The target was a GyrI-like domain-containing protein from Bacillaceae.

Target sequence: MSYDILTLAAYRAIGLKWEGTFSEIVPNLKNVIQQMEDRADELEHKINSNIQLGLSYHTIENGFVHYAVYEVSEEQEIPDGMMEIKVPERTYV

Starting nanobody, numbered sequentially along its chain: QVQLQESGGGLVQPGGSLRLSCAASGSVSGIIFRGWYRQPPGKQREWVATIFSDGNTPYADSVKGRFAISRDNAKNTVYLQMNDLKPEDTAVYYCNAFAGLALSWGQGTQVTVSS

Predicted structure:
């Protein structure tokens, strides 16, 4: 297996979204991560129930979007205030 | 998990330059972004600049064109080059790092711009 190229399969995840400015990261980022951990048992079919994923994207000039989520194996009813995301296949070099 | 240590602060005259450094140690492989914040006397901590793992480098409007954030991945170090310094840049400067589950902060380095 070549370490120089890594392709991660597409996957489904469910959890909480936070978006805001870099000026707002304290305490909001810690809070959303903790809220998702506290609410993890509301999700069925978690692939790894002890592993929260953090996905951050620079989608606004002075801030970002953060997803505090768990990978899940199938569609399910989305708990209040949460959302499903589908993370596309990604190749790393 | 990530420990951060700032250096490079000091006293400088208006119009001068300083370069701050932020060395990271510990569990550094998962860092998504690193940044600089500052706390002026009697004011709240404010954002200065961020560098994302993909190289994207947003800046606060007050420092655009004067400050530059950069990194040396081999040394696990992020820099803040501060040029054309002004009295209002006087603050304690903090670096941070985000690894997807936690923010880590340094203890700060004082920058004083005074004639």
């Amino acid at each position: 297996m070549s370490y120089d190229i890594l392709t991660l399969a597409a996957y489904r995840a469910i959890g909480l979204k936070w978006e805001g400015t870099f000026s707002e990261i304290v305490p909001n980022l810690k809070n959303v991560i903790q809220q998702m951990e506290d609410r993890a048992d509301e999700l069925e079919h978690k692939i790894n129930s002890n592993i929260q994923l953090g996905l951050s994207y620079h989608t606004i000039e002075n801030g970002f979007v953060h997803y505090a989520v768990y990978e899940v194996s199938e569609e399910q009813e989305i708990p209040d205030g949460m959302m499903e995301i589908k993370v596309p296949e990604r190749t790393y070099v | 998990q990530v420990q951060l240590q700032e250096s490079g602060g000091g006293l400088v005259q208006p119009g001068g330059s300083l370069r701050l450094s932020c060395a990271a140690s510990g569990s550094v492989s998962g860092i998504i972004f690193r940044g600089w914040y500052r706390q002026p006397p009697g004011k709240q901590r404010e954002w200065v600049a961020t560098i994302f793992s993909d190289g994207n480098t947003p800046y606060a409007d007050s420092v655009k064109g004067r400050f530059a954030i950069s990194r040396d991945n081999a040394k696990n170090t992020v820099y803040l080059q501060m040029n054309d310094l002004k009295p209002e840049d006087t603050a304690v400067y903090y670096c941070n790092a985000f690894a997807g589950l936690a923010l880590s902060w340094g203890q700060g380095t004082q920058v004083t711009v005074s004639s």

All structures and binding effects described here were predicted by a model, not measured in experiments.

The first round made the change L103A in CDR3 of the starting nanobody, where leucine lay against I25 in a target helix. With L103A, predicted binding came out far weaker than for the starting sequence, which remained the working design. The model could not place the variant reliably on the target. Alanine was probably too short to cover the hydrophobic surface that leucine had buried.

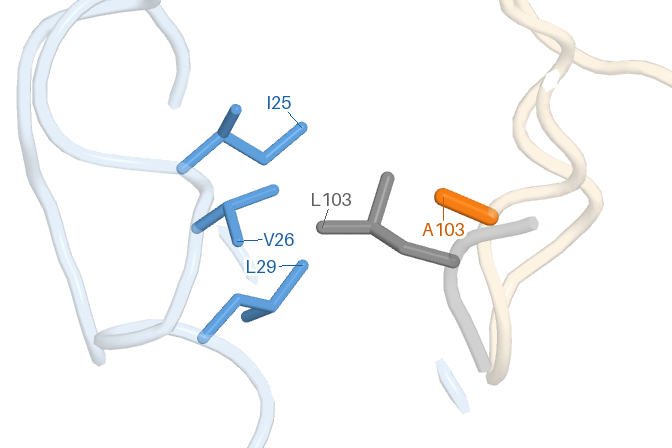
L103A is shown with target I25, V26 and L29, with the old side chain in gray, the new one in orange and the target's residues in blue. Only one of the repeated predictions is pictured each time, with dashes for its possible hydrogen bonds; the text follows the consensus of the predictions, so the two can differ.

Round 2 tried F98A in CDR3, removing a ring that touched target L29, I33 and H66. The model expected binding to fall steeply. No dependable complex emerged, and a likely explanation was that a methyl group left this largely nonpolar patch unfilled.

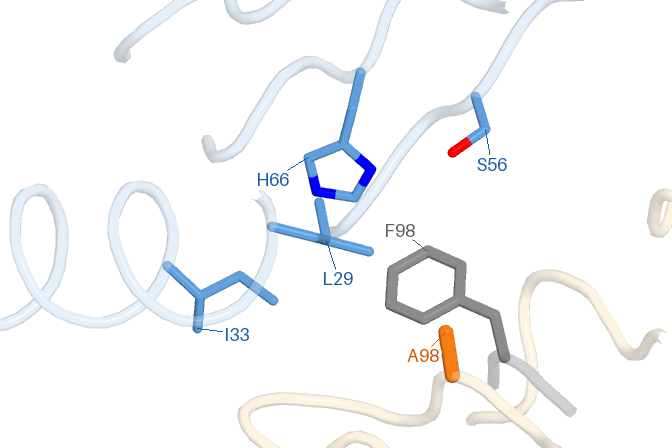
F98A is shown with target L29, I33, S56 and H66.

Round 3 combined T50V+L103Y. In CDR2, T50 rested on target F22, while L103 met target I25. For this variant, the predicted association was strongly disfavored relative to the working design. Its placement was uncertain, so the loss of the threonine hydroxyl could not be weighed against the added bulk of tyrosine.

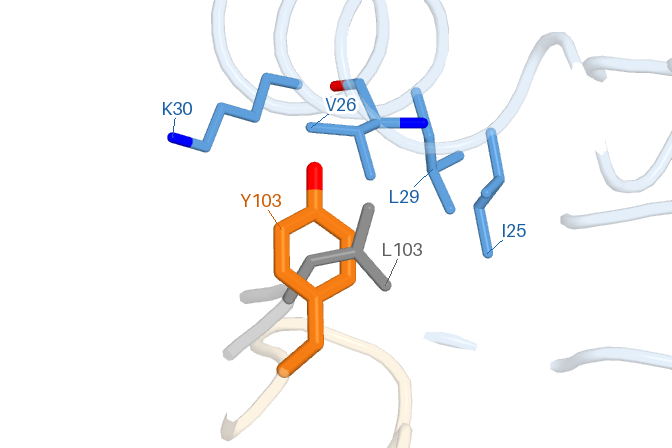
L103Y is shown with target I25, V26, L29 and K30.

In round 4, F98Y added a hydroxyl to the CDR3 ring that contacted target L29, I33 and H66. Here, modelled binding got worse. No bound arrangement was well defined, but a longer ring system with a polar tip may have fitted this patch poorly.

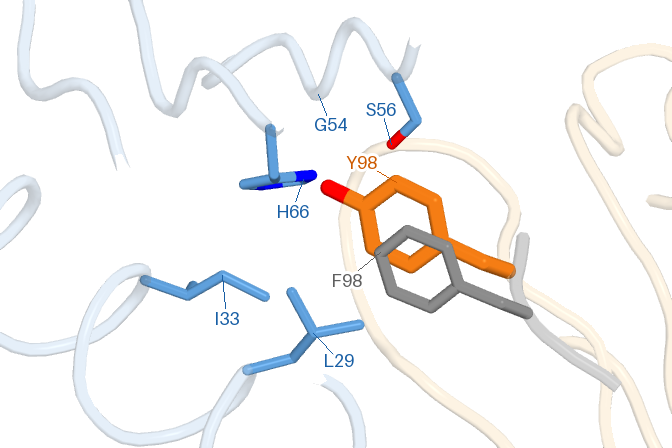
F98Y is shown with target L29, I33, G54, S56 and H66.

Round 5 tested I32S+L103I, changing the CDR1 residue beside target S56 and the CDR3 residue on target I25. After these changes, the binder showed a loss in predicted affinity. The contacts could not be read with confidence. Serine offered less nonpolar surface and isoleucine branched closer to the backbone than leucine, and either could have been responsible.

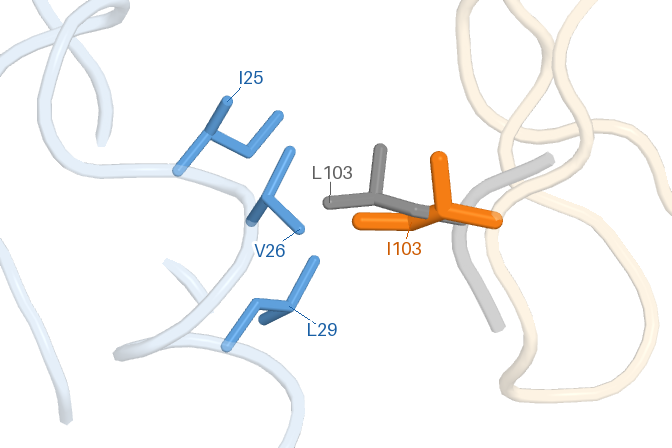
L103I is shown with target I25, V26 and L29.

Round 6 introduced A102F at a CDR3 position that only grazed target I33. The computed affinity declined from that of the working design. The model found no convincing complex, and the slight original contact did not explain the loss.

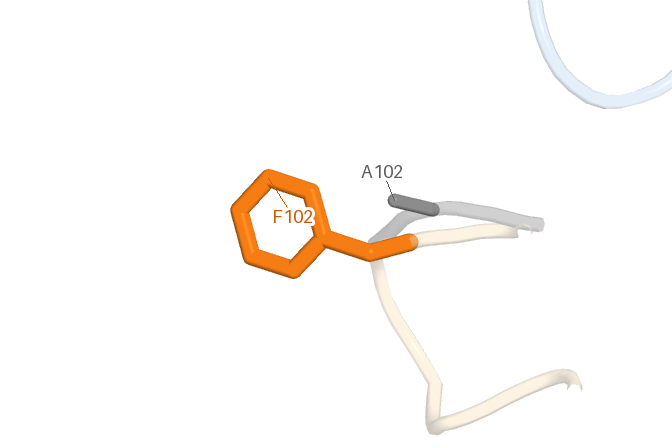
A102F is shown with no target residue close enough to be drawn.

Round 7 paired F33D+L103Y, replacing the CDR1 ring against target F64 and the leucine against target I25. With this pair, predicted binding came out far weaker than for the working design. No reliable structure resulted. Burying a charged aspartate beside an aromatic ring would be costly, although the tyrosine may also have contributed.

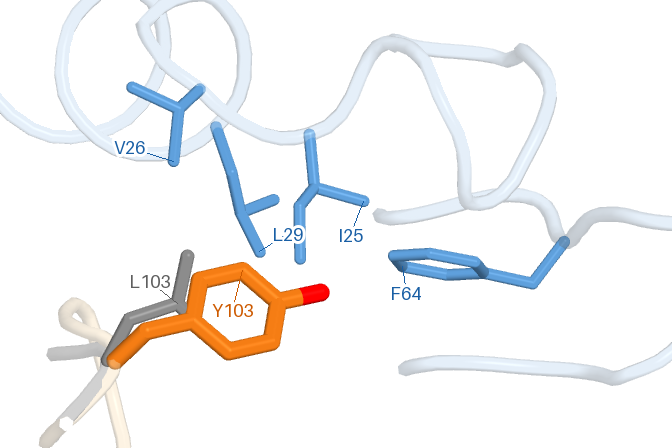
L103Y is shown with target I25, V26, L29 and F64, with the variant laid onto the earlier design's pose.

Round 8 made F98L, exchanging the CDR3 ring on target L29, I33 and H66 for a branched aliphatic chain. The model expected binding to rise sharply, and the variant became the working design. L98 retained only the contact with target L29, but binder I32 now reached target G54, and binder F33 and F52 reached target S56. Leucine plausibly let the neighboring loops settle closer while preserving hydrophobic cover that alanine could not supply.

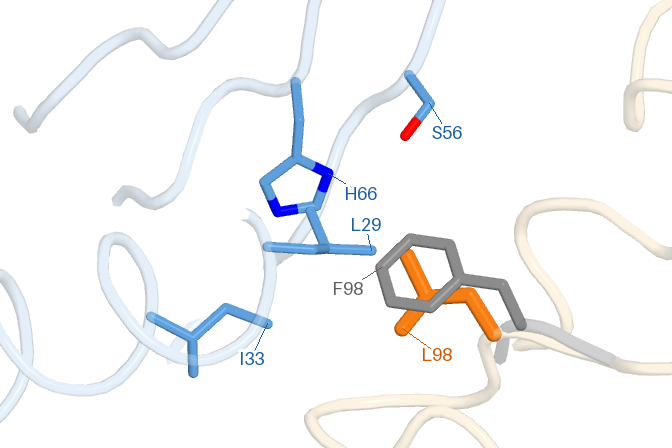
F98L is shown with target L29, I33, S56 and H66.

Round 9 applied I32Q+N56H. In CDR1, I32 lay along target G54 and S56, and in CDR2, N56 touched and hydrogen-bonded to target H58. The predicted association was disfavored relative to the working design. Q32 formed hydrogen bonds to the target backbone at G54 and S56, while binder H56 touched target H58 without bonding to it. Binder F33 also lost target L29, and framework W105 lost target I25. The new hydrogen bonds apparently did not repay these losses.

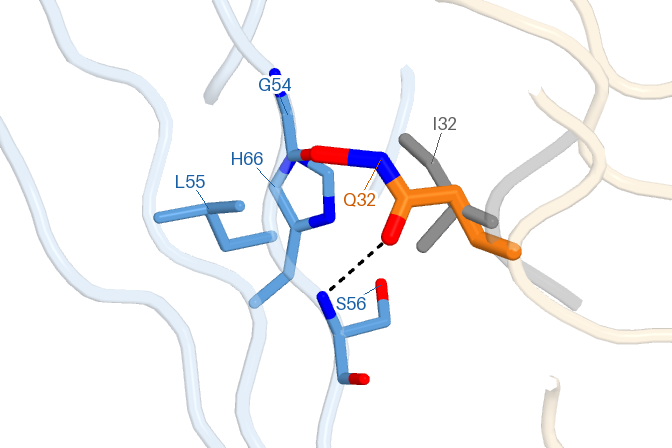
I32Q is shown with target G54, L55, S56 and H66.

Round 10 tested F52Y in CDR2, where the ring sat among target F22, S56, Y57, H58 and F64. With tyrosine there, modelled binding got much worse. The variant could not be positioned with confidence. Since only a hydroxyl had been added, that group may have clashed or been buried without a partner.

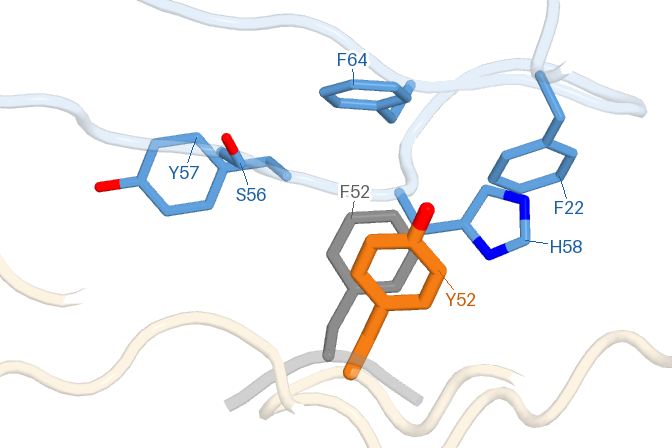
F52Y is shown with target F22, S56, Y57, H58 and F64.

Round 11 made F33L in CDR1, whose phenylalanine then contacted target L29, S56 and F64. After F33L, the binder showed a large loss in predicted affinity. No trustworthy complex was obtained. Hydrophobicity alone seemed insufficient here, suggesting a need for the reach or flat face of the ring, even though the same substitution had helped at binder position 98.

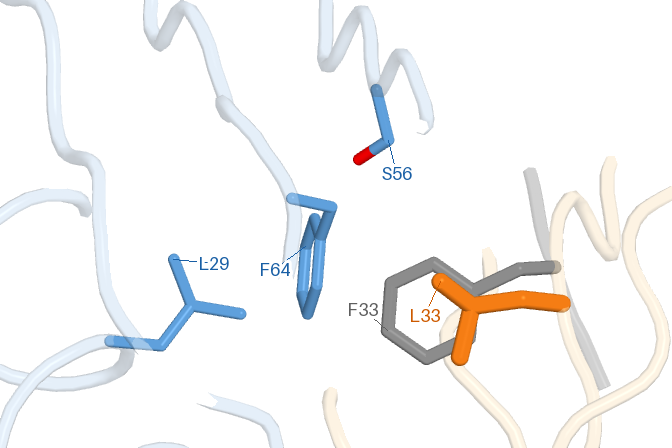
F33L is shown with target L29, S56 and F64.

In round 12, L101N replaced a CDR3 leucine that leaned on target I33 and Q52. The computed affinity improved, and the change was carried into the working design. N101 still touched target I33 and added hydrogen bonds to target Q52 and H66. Elsewhere, binder F33 traded target L29 and S56 for F22 and I25, binder L98 gained target F64, and binder I32 lost target G54. An amide probably suited this partly polar site because it could pair with groups that leucine could only cover.

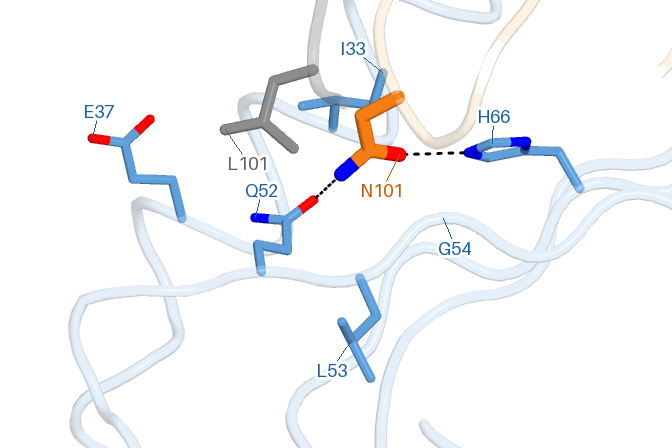
L101N is shown with nearby target residues, including I33, Q52 and H66.

Round 13 combined F52W+N56D in CDR2. At this stage F52 touched target F22 and H58, and N56 rested on target H58 without a hydrogen bond. The predicted association was favored over the working design, and both changes were kept. W52 spread across target F22, S56, Y57, H58 and F64, while D56 added a hydrogen bond to target H58. The broader ring, the carboxylate as an acceptor, or both could have supplied the gain.

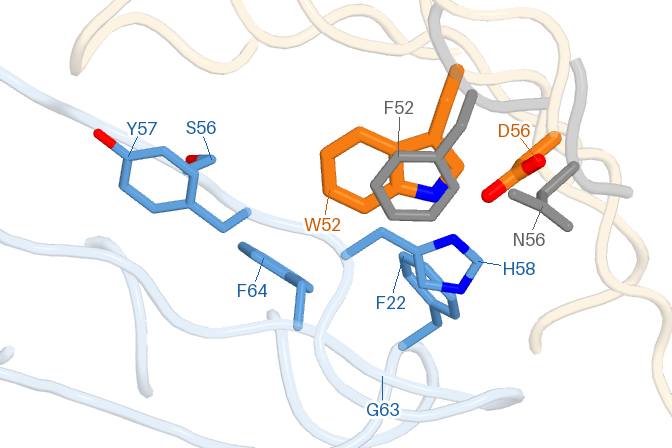
F52W+N56D is shown with target F22, S56, Y57, H58, G63 and F64.

Round 14 tried L98F+G100N in CDR3, where L98 contacted target L29 and F64, and G100 merely brushed target G54 and H66. With this pair, predicted binding came out far weaker than for the working design. F98 again met target L29, I33 and H66, and N100 found no lasting partner. Binder N101 lost its hydrogen bond to target H66, and packing was lost between binder F33 and target F22 and between binder D56 and target H58. The returning ring may have unsettled its neighbors, consistent with round 8, but its effect was not separated from that of G100N.

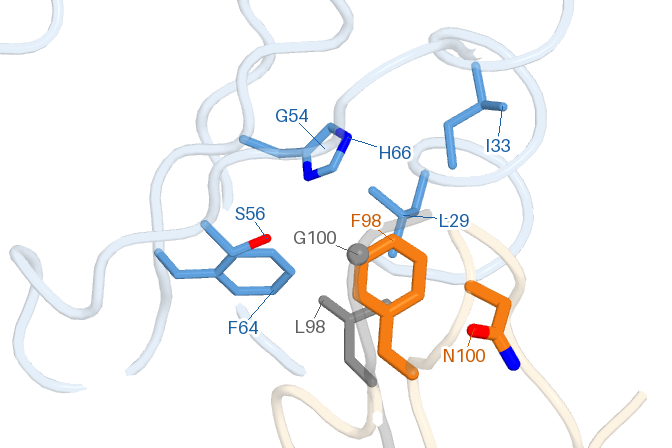
L98F+G100N is shown with target L29, I33, G54, S56, F64 and H66.

Round 15 made P58N in CDR2, replacing a proline that lay against target F22 and H58. The model expected binding to hold about level, and the working design was unchanged. Binder N58 touched target F22 and N62 and hydrogen-bonded to target H58, but binder D56 lost its own bond to that histidine. Binder W52 and L103 also lost target S56 and L29, respectively. The gains and losses appeared to cancel.

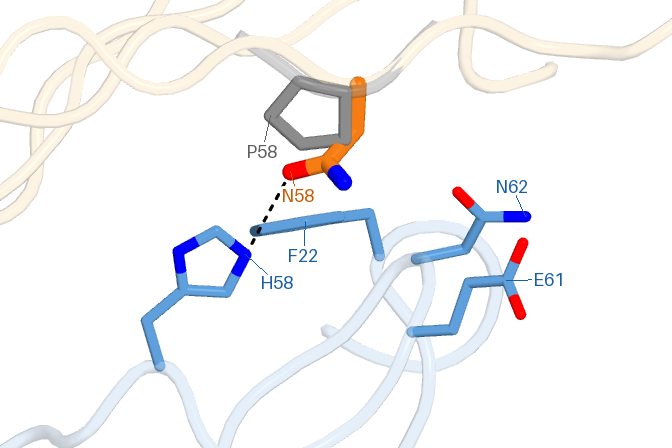
P58N is shown with target F22, H58, E61 and N62.

Round 16 tested L98I+G100N, altering the CDR3 leucine on target L29 and F64 and the glycine that skimmed target G54 and H66. In this case, modelled binding got much worse. I98 kept only target L29, although N100 touched target L53 and bonded to the backbone of target G54, and binder I32 gained target S56. Isoleucine's shape may have been a poor match, or the loop may have needed glycine's flexibility. Because G100N was never tried alone, the cause remained open.

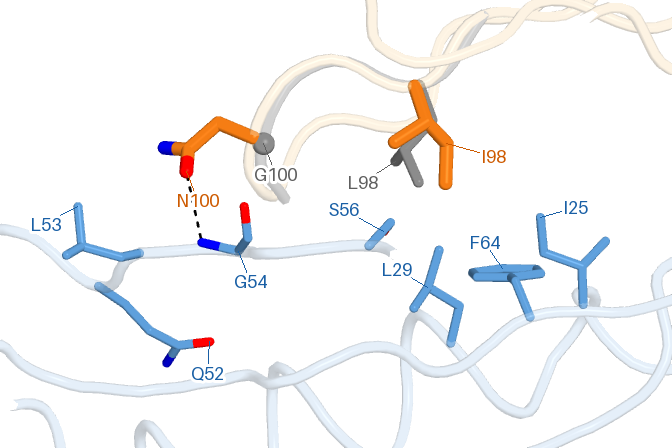
L98I+G100N is shown with nearby target residues, including L29, L53, G54 and F64.

Round 17 introduced W52V, removing the CDR2 ring that spanned target F22, S56, Y57, H58 and F64. After W52V, predicted affinity was roughly on par with the working design, which kept its tryptophan. V52 touched only target H58. However, binder F33 gave up target I25 for S56 and H58, and framework W47 gained target S23. This repacking may have compensated, and it cautioned against crediting tryptophan alone for round 13.

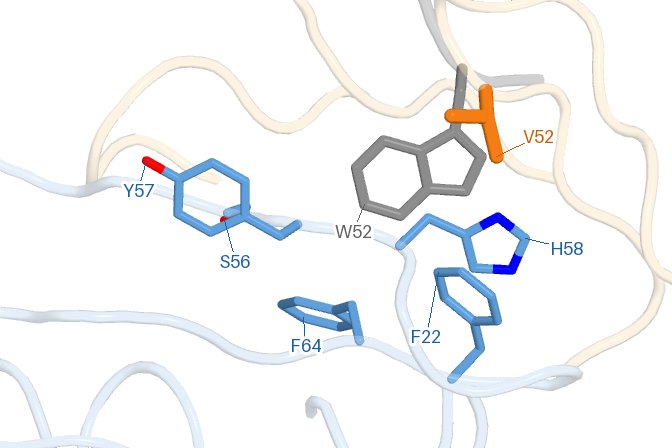
W52V is shown with target F22, S56, Y57, H58 and F64.

Round 18 combined D56Q+L103Y. In CDR2, D56 touched and hydrogen-bonded to target H58, while in CDR3, L103 covered target I25 and L29. The computed affinity declined from that of the working design. Q56 preserved the interactions with target H58, whereas Y103 lay on target L29 and K30 and no longer met I25. Uncovering that isoleucine was a plausible cost, though losing the aspartate's charge could also have mattered.

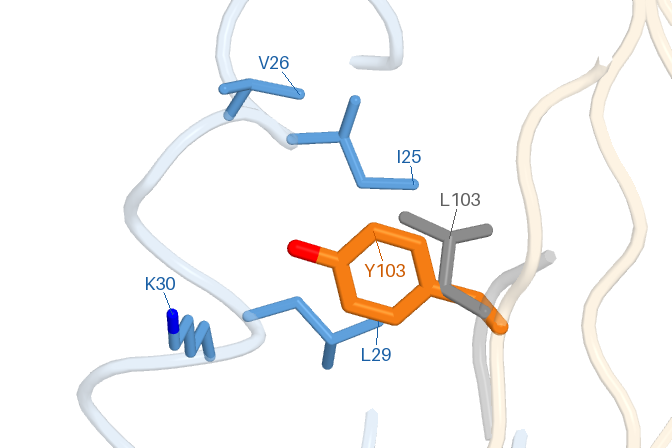
L103Y is shown with target I25, V26, L29 and K30.

The best design overall carried F52W+N56D+F98L+L101N. It was predicted to bind far better than the starting nanobody, and its interface was modelled with confidence.

Final sequence: QVQLQESGGGLVQPGGSLRLSCAASGSVSGIIFRGWYRQPPGKQREWVATIWSDGDTPYADSVKGRFAISRDNAKNTVYLQMNDLKPEDTAVYYCNALAGNALSWGQGTQVTVSS

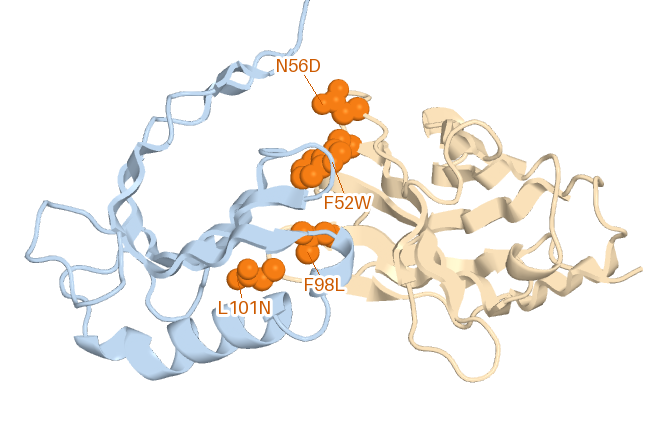
The whole final complex is shown with the target in pale blue, the binder in pale orange and the side chains that differ from the start as orange spheres.

Taken together, the predictions favored a binder that covered the target's hydrophobic F22, I25, L29 and F64 and offered hydrogen bonds to its Q52, H58 and H66. On the binder, this meant phenylalanine at position 33, leucine at 98 and 103, and a small amide at 101. In CDR2, tryptophan at 52 with aspartate at 56 was favored as a pair, although valine at 52 or asparagine at 58 did about as well. Binder Y37, W47 and T50 completed the contacts around target F22, with Y37 bonding to its backbone, and binder W105 covered target V26.

The predictions argued against alanine at binder positions 98 and 103, aromatic rings at 98, phenylalanine at 102, leucine at 33 and tyrosine at 52. Tyrosine at 103, asparagine at 100, aspartate at 33 and polar residues at 32 also accompanied losses, but only in paired changes. New hydrogen bonds were not enough in themselves, and appeared most useful where the hydrophobic center stayed covered by side chains of suitable shape.